Student: The target is the FAD assembly factor SdhE from unclassified Alphaproteobacteria: MIEEKIKKFRKIIIYRSTHTGTKESDLLFNKIIVENIEKLDFNELKELQSLFDHFSDSEIFSMIINNKYIESRIEKIFKKLNS

The starting design is a 77-residue minibinder: SEEEKERRRQEVVEGIVSFLADYVKNNMKGKGEEEKEKVKRDALELLGIFLVMAVRQYGFNEENVEEAKRRVLEILQ

Modelled complex:
């Protein structure tokens, strides 16, 4: 049950990461997020989905390129993805 | 102002360098030589993506691009 929810959230995040509207965002999100998605637990996946729901692809890209995140929970997620 | 824009561009340079320093550090641990070379190649690919967007979004000039390249290449040594 929780494993099925994890798979569902992964699919949603992968879709959002690959359908951003710019080639550069698609490439970055694929490299940072999609290739590393299995590193995230259920709560981290929910937080990442929430990030995509509240911020544009351009805003998320800006957080990554500046290596500065709106919250420590988000920073920890991206640190985990980048490890 | 032009001074504020340059300050922002420098902040983005710092962000790119910081991101890639962390990326290399975290992904080099416990790797064989072939895997380490892949990490270096992936870091350079990310640098290219970052620089294209930095030019578009922050107006990086040639000096900003060369500084970022130089500092990232130092990380990869």
């Amino acid at each position: 049950m929780i494993e099925e929810k994890i798979k569902k959230f992964r699919k949603i995040i992968i879709y959002r990461s690959t359908h951003t509207g710019t080639k550069e965002s698609d490439l970055l999100f694929n490299k940072i997020i999609v290739e590393n998605i299995e590193k995230l637990d259920f709560n981290e996946l929910k937080e990442l989905q929430s990030l995509f729901d509240h911020f544009s692809d351009s805003e998320i890209f800006s957080m990554i390129i500046n290596n500065k995140y709106i919250e420590s929970r988000i920073e920890k997620i991206f640190k985990k993805l980048n490890s | 102002s032009e001074e504020e824009k340059e300050r922002r561009r420098q902040e983005v340079v710092e962000g790119i360098v910081s991101f890639l320093a962390d990326y290399v550090k975290n992904n080099m641990k416990g790797k064989g030589e072939e895997e380490k070379e892949k990490v270096k190649r992936d870091a350079l690919e990310l640098l290219g993506i970052f620089l294209v967007m930095a030019v578009r979004q922050y107006g990086f000039n040639e000096e900003n691009v060369e500084e970022a390249k130089r500092r990232v290449l130092e990380i990869l040594q």

How does it sit on the target?

Tutor: It uses its first two helices. On helix 1, Val12 and Ile16 meet the target's Ile65, and Phe19 lies against the target's Ile32, Ile64, Asn67 and Asn82. On helix 2, Ile49, Phe50 and Met53 cover a hydrophobic patch that includes the target's Leu27, Leu28 and Phe61. Nearby, binder Asp42 and Arg56 form salt bridges with target Lys31 and Glu24, respectively. All structures and outcomes here are computed predictions, untested by experiment.

Student: What does E11D/K38F/M53L do?

Tutor: Predicted binding is essentially unchanged, so the starting design remains the incumbent, our best so far. On helix 1, Asp11 gives up a marginal contact with target Asn66. On helix 2, Phe38 removes a positive charge near target Lys31 but finds no lasting partner. Leu53 keeps methionine's contacts with target Glu24 and Phe61 and adds Leu28, while binder Gln57 gains contact with that same Phe61. The substitutions could each be neutral or could offset one another.

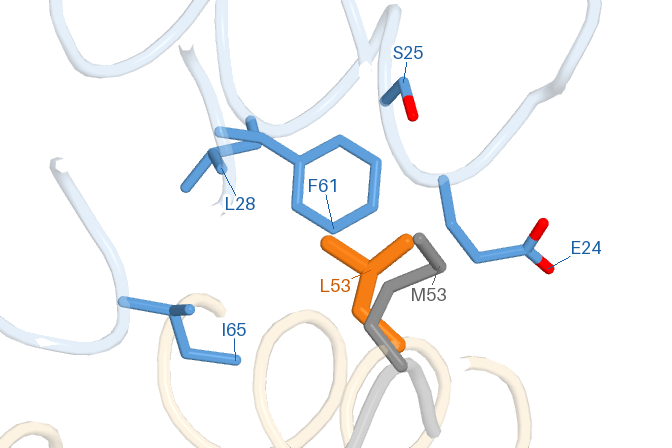
M53L, with the old side chain gray, the new one orange, and target Glu24, Ser25, Leu28, Phe61 and Ile65 blue. Dashes in these pictures mark polar contacts in a single prediction; the text goes by what most predictions agree on, which may be fewer bonds.

Student: And M53S alone?

Tutor: The modelled interaction gets weaker. Methionine rests against target Glu24 and Phe61, whereas the serine variant has no reliable placement. Since leucine is tolerated here, at least alongside other substitutions, the site probably needs more hydrophobic bulk than serine offers.

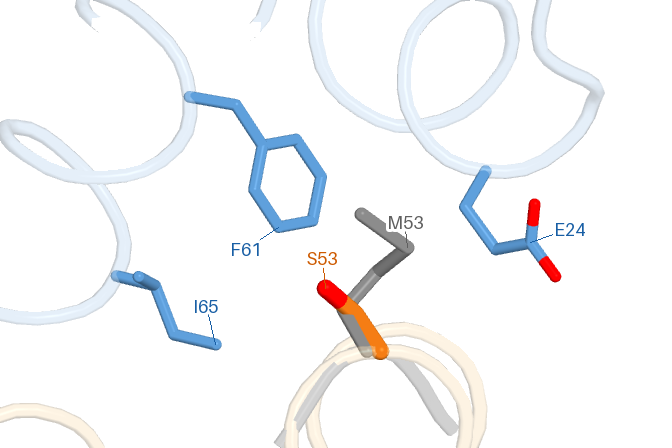
M53S beside target Glu24, Phe61 and Ile65.

Student: What about F19T, on helix 1?

Tutor: It is predicted to impair binding. The phenylalanine ring spans target Ile32, Ile64, Asn67 and Asn82, a surface that threonine is presumably too small to cover. How this variant docks is uncertain.

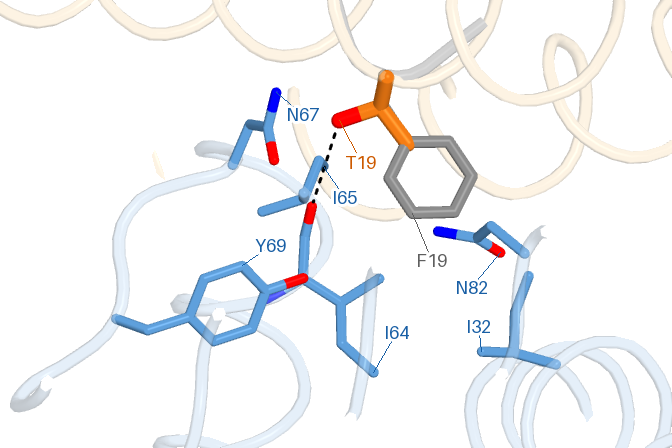
F19T among target residues including Ile32, Ile64, Asn67 and Asn82.

Student: How does A54F, on helix 2, fare?

Tutor: This variant is less likely to bind, by the model. Alanine only grazes target Ile65, and with phenylalanine no convincing complex emerges. There may be too little room for a ring.

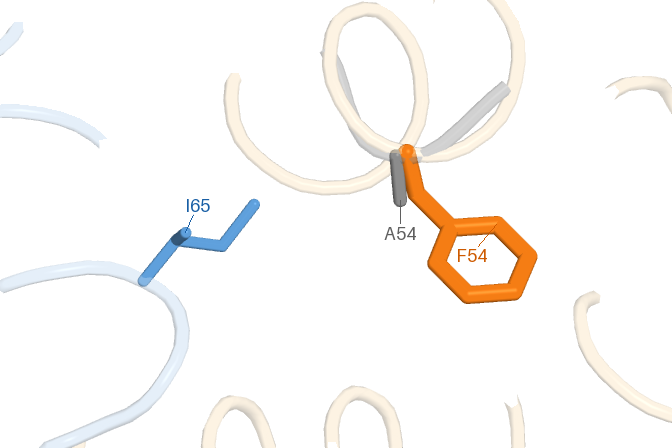
A54F next to target Ile65.

Student: What happens with Y58L, further along that helix?

Tutor: Predicted binding is reduced. Tyrosine hydrogen-bonds to target Ser62 and Asn66, which a leucine side chain cannot do, and the variant's position is unresolved. A purely hydrophobic group may suit these polar neighbours poorly.

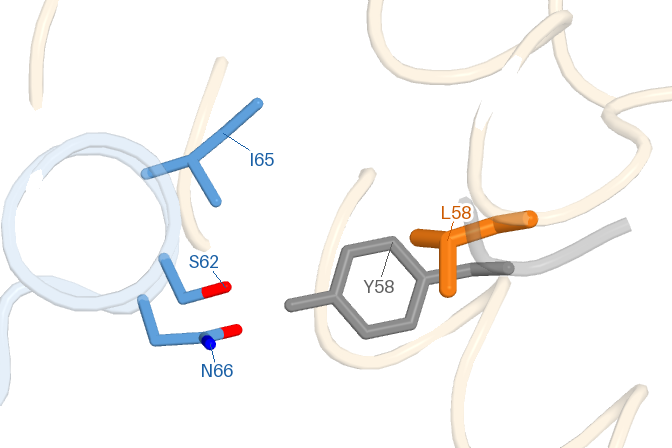
Y58L near target Ser62, Ile65 and Asn66.

Student: And F50E?

Tutor: The modelled interaction gets much weaker. Phe50, in the middle of helix 2, nestles against target Leu28, Ile64 and Ile65. Glutamate yields no dependable arrangement, plausibly because burying a charge among those hydrocarbon side chains is costly.

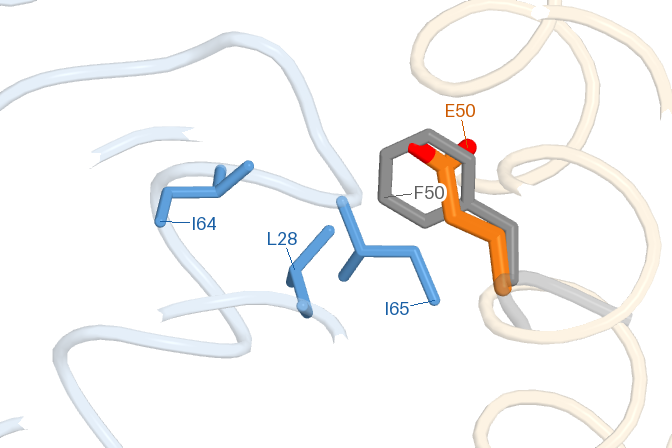
F50E facing target Leu28, Ile64 and Ile65.

Student: What does Y58T give?

Tutor: Predicted binding is improved, and this variant becomes the incumbent. Thr58 has no persistent target contact, so the hydrogen bonds to target Ser62 and Asn66 disappear. Elsewhere, binder Phe50 gains target Phe61, and binder Met53 gains target Leu28. Binder Asn26 replaces Asn27 in bonding to the backbone of target Asn82, while binder Ser18 and Phe19 let go of target Asn67. The benefit may come from this resettling. Leucine also lacks tyrosine's hydrogen bonds, so their loss alone cannot explain its result.

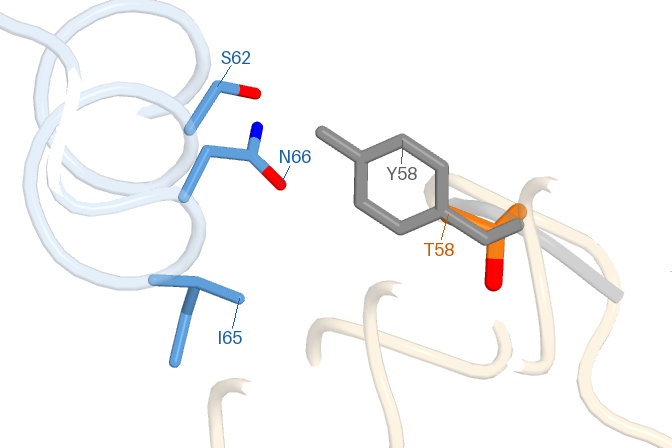
Y58T near target Ser62, Ile65 and Asn66.

Student: With Thr58 carried forward, what does A54I do?

Tutor: It is predicted to impair binding severely. In the incumbent, Ala54 just brushes target Phe61; with isoleucine, the binder cannot be placed with confidence. Together with the phenylalanine result, this suggests the position needs to stay small.

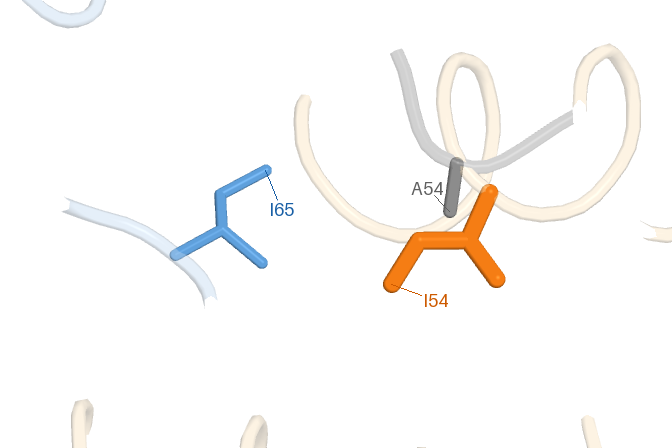
A54I next to target Ile65.

Student: What about E45D, also on helix 2?

Tutor: Predicted binding falls sharply. The incumbent's Glu45 forms a salt bridge with target Lys31. Aspartate keeps the charge but is one methylene shorter, so reach may be the problem, although the variant's structure is too uncertain to show it.

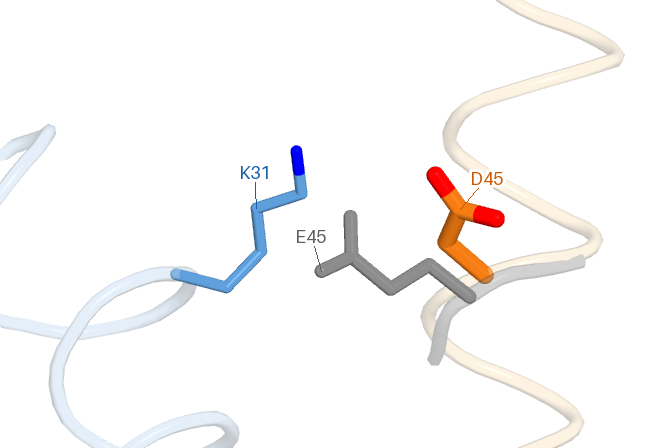
E45D beside target Lys31.

Student: And D42G, a turn earlier?

Tutor: By the model, it is far less likely to bind. Asp42 also pairs with target Lys31, and no clear binding mode survives the substitution. Glycine removes the charge and tends to loosen helices, and either could contribute.

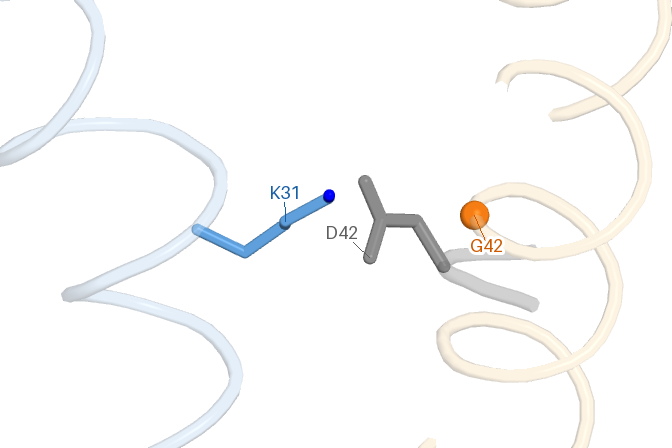
D42G beside target Lys31.

Student: How does I49K turn out?

Tutor: The modelled interaction weakens greatly. Ile49, on helix 2, sits against target Leu27 and Leu28, while the lysine variant finds no trustworthy fit. A charged tip is probably unwelcome against those leucines.

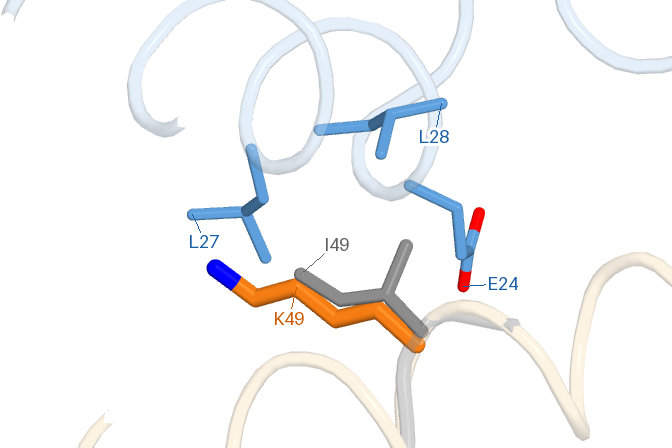
I49K, with the variant laid onto the earlier design's pose, near target Glu24, Leu27 and Leu28.

Student: What about D42W?

Tutor: Predicted binding is greatly reduced, and the docking is again unclear. Tryptophan cannot replace the salt bridge to target Lys31. With both a tiny and a bulky replacement faring badly, the missing carboxylate is the simplest shared explanation.

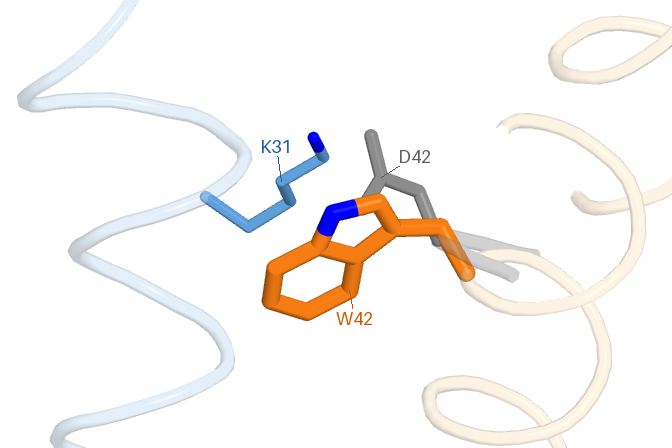
D42W beside target Lys31.

Student: What does Y23F do on helix 1?

Tutor: It is predicted to impair binding. Tyrosine skims target Lys31, whereas phenylalanine, lacking the hydroxyl, skims target Asn82. Binder Ile49 gains target Phe61, but binder Phe50, Met53 and Gln57 lose target Phe61, Leu28 and Ser58, respectively. The effect may therefore be indirect, through the seating of helix 2.

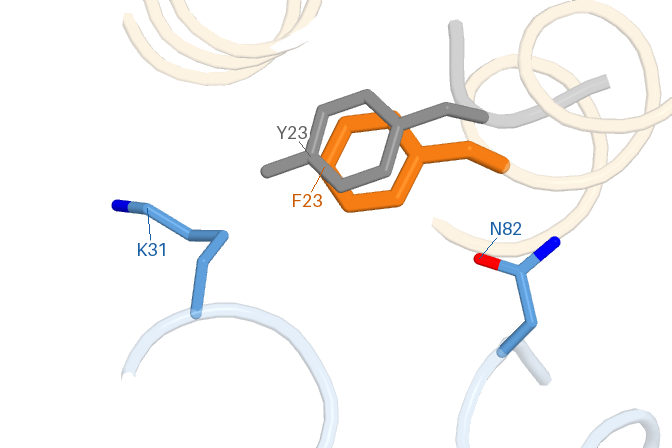
Y23F with target Lys31 and Asn82.

Student: And E11K/T58Y/I75L?

Tutor: The modelled interaction gets much stronger, making this the incumbent. The restored Tyr58 hydrogen-bonds to target Ser62 and Asn66, where threonine had no steady partner. Binder Met53 adds target Ser25, and binder Gln57 bonds to the backbone of target Ser58. Positions 11, on helix 1, and 75, on helix 3, make no sustained target contact before or after.

Tyrosine cannot simply take the credit, since the starting design has it too. This variant differs from that design only by E11K/I75L yet fares far better, so one or both matter, in a way their contacts do not explain.

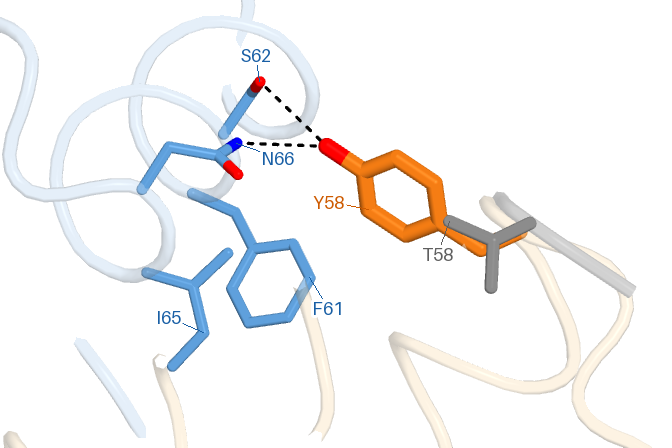
T58Y near target Phe61, Ser62, Ile65 and Asn66.

Student: Building on that incumbent, what does Q57M do?

Tutor: Predicted binding drops steeply. At this helix 2 position, methionine still lies against target Ser58 and Phe61 but loses glutamine's hydrogen bond to the target backbone. Binder Asp42 gains packing against target Lys31, and binder Ile49 loses target Glu24. The amide seems to supply something that similar bulk cannot.

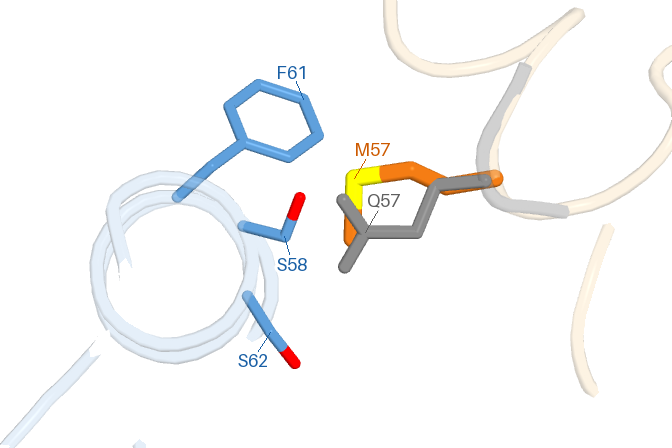
Q57M against target Ser58, Phe61 and Ser62.

Student: How does Y23F behave in this background?

Tutor: The variant is much less likely to bind, by the model. Tyrosine lightly touches target Lys31 and Asn82, while phenylalanine settles against that asparagine. These contacts do not explain the drop, but removing the hydroxyl is unfavorable in both backgrounds.

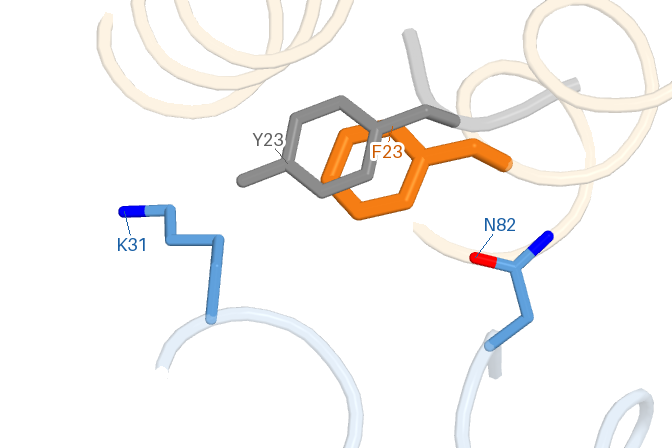
Y23F with target Lys31 and Asn82.

Student: What comes of V12I/V52W/R56M?

Tutor: Together they are predicted to impair binding substantially. On helix 1, Ile12 meets target Ile65 as valine does. On helix 2, Trp52 extends valine's contact with target Glu24 to target Lys23 and Leu27, while Met56 touches that glutamate without arginine's salt bridge. Helix 1 regains its starting contacts with target Asn67, and the backbone bond to target Asn82 returns from binder Asn26 to Asn27. Binder Ile49 leaves target Glu24, and binder Lys38 is no longer near target Lys31. The lost salt bridge is a plausible cause, but no variant isolates it.

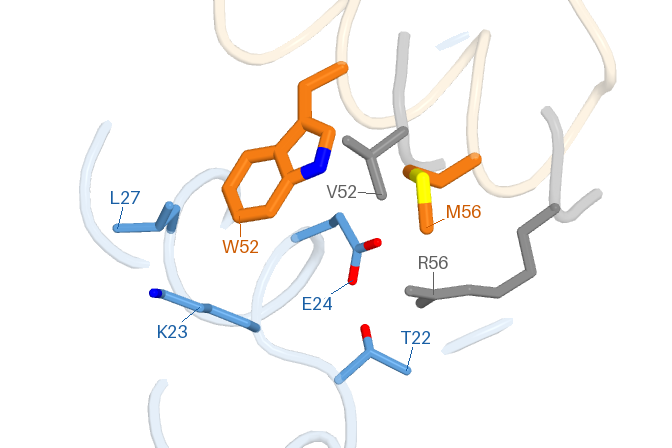
V52W/R56M around target Thr22, Lys23, Glu24 and Leu27.

Student: And I16L/L46M/I49F?

Tutor: The modelled interaction becomes far weaker, though the partners hardly change. Leu16 on helix 1 retains target Ile65. On helix 2, Met46 keeps target Lys31 and adds Leu28, and Phe49 keeps target Glu24, Leu27 and Leu28. Side-chain shape may matter, but the contacts reveal no culprit.

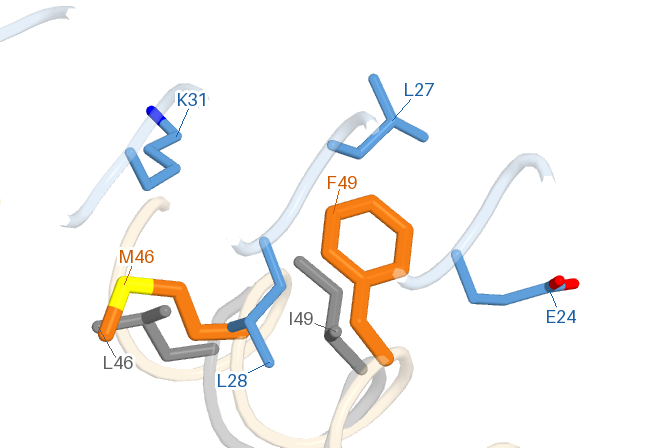
L46M/I49F against target Glu24, Leu27, Leu28 and Lys31.

Student: What does E45F do?

Tutor: It reduces predicted binding markedly. The salt bridge to target Lys31 is gone, Phe45 finds no stable partner, and the binder docks differently. Taken with E45D, this suggests the position needs both negative charge and reach.

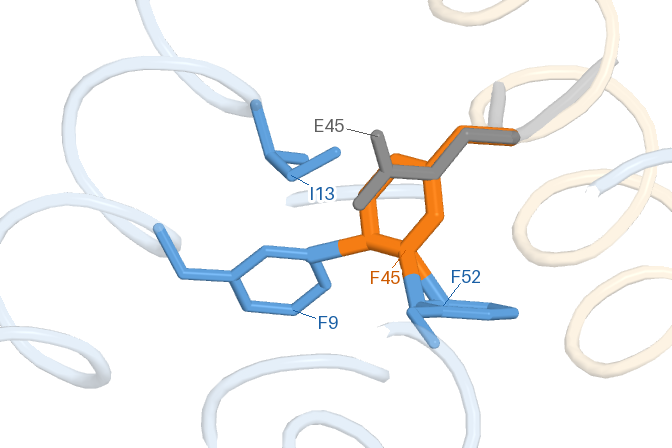
E45F, with the old binder laid onto the new pose, near target Phe9, Ile13 and Phe52.

Student: Which design is best overall?

Tutor: It is the starting design with E11K/I75L, position 58 having returned to tyrosine. Its predicted binding is far stronger than at the start, and its interface is modelled with confidence. Its sequence is: SEEEKERRRQKVVEGIVSFLADYVKNNMKGKGEEEKEKVKRDALELLGIFLVMAVRQYGFNEENVEEAKRRVLELLQ

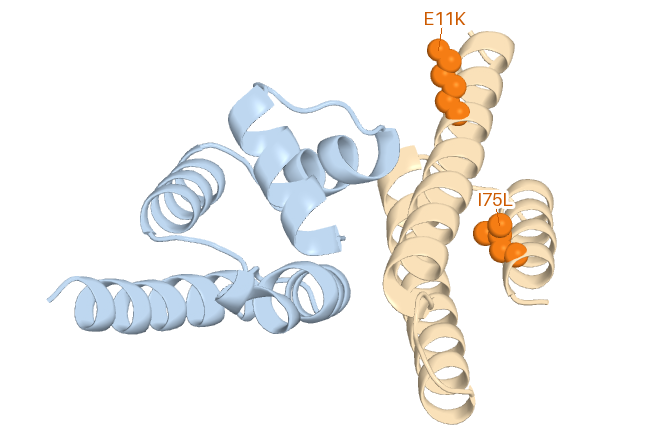
The whole final complex, with the target pale blue, the binder pale orange and the E11K/I75L side chains as orange spheres.

Student: So what does this target want from a binder?

Tutor: The predictions favor a hydrophobic core with well-matched polar edges. Binder Phe19, Ile49, Phe50 and Met53 cover target Leu27, Leu28, Ile32, Phe61, Ile64 and Ile65, with binder Val12 and Ile16 alongside. Around them, the favored design offers Asp42 and Glu45 to target Lys31, Arg56 to target Glu24, and the Gln57 amide to the backbone of target Ser58. Binder Tyr58 bonds to target Ser62 and Asn66, although threonine does better in the starting background.

The predictions also favor keeping the binder's Tyr23 hydroxyl, a small residue at 54, and the Lys11 and Leu75 pair. They argue against charged or much smaller side chains in the core, shortening or removing the acids facing target Lys31, and assuming that more hydrophobic bulk makes a better fit.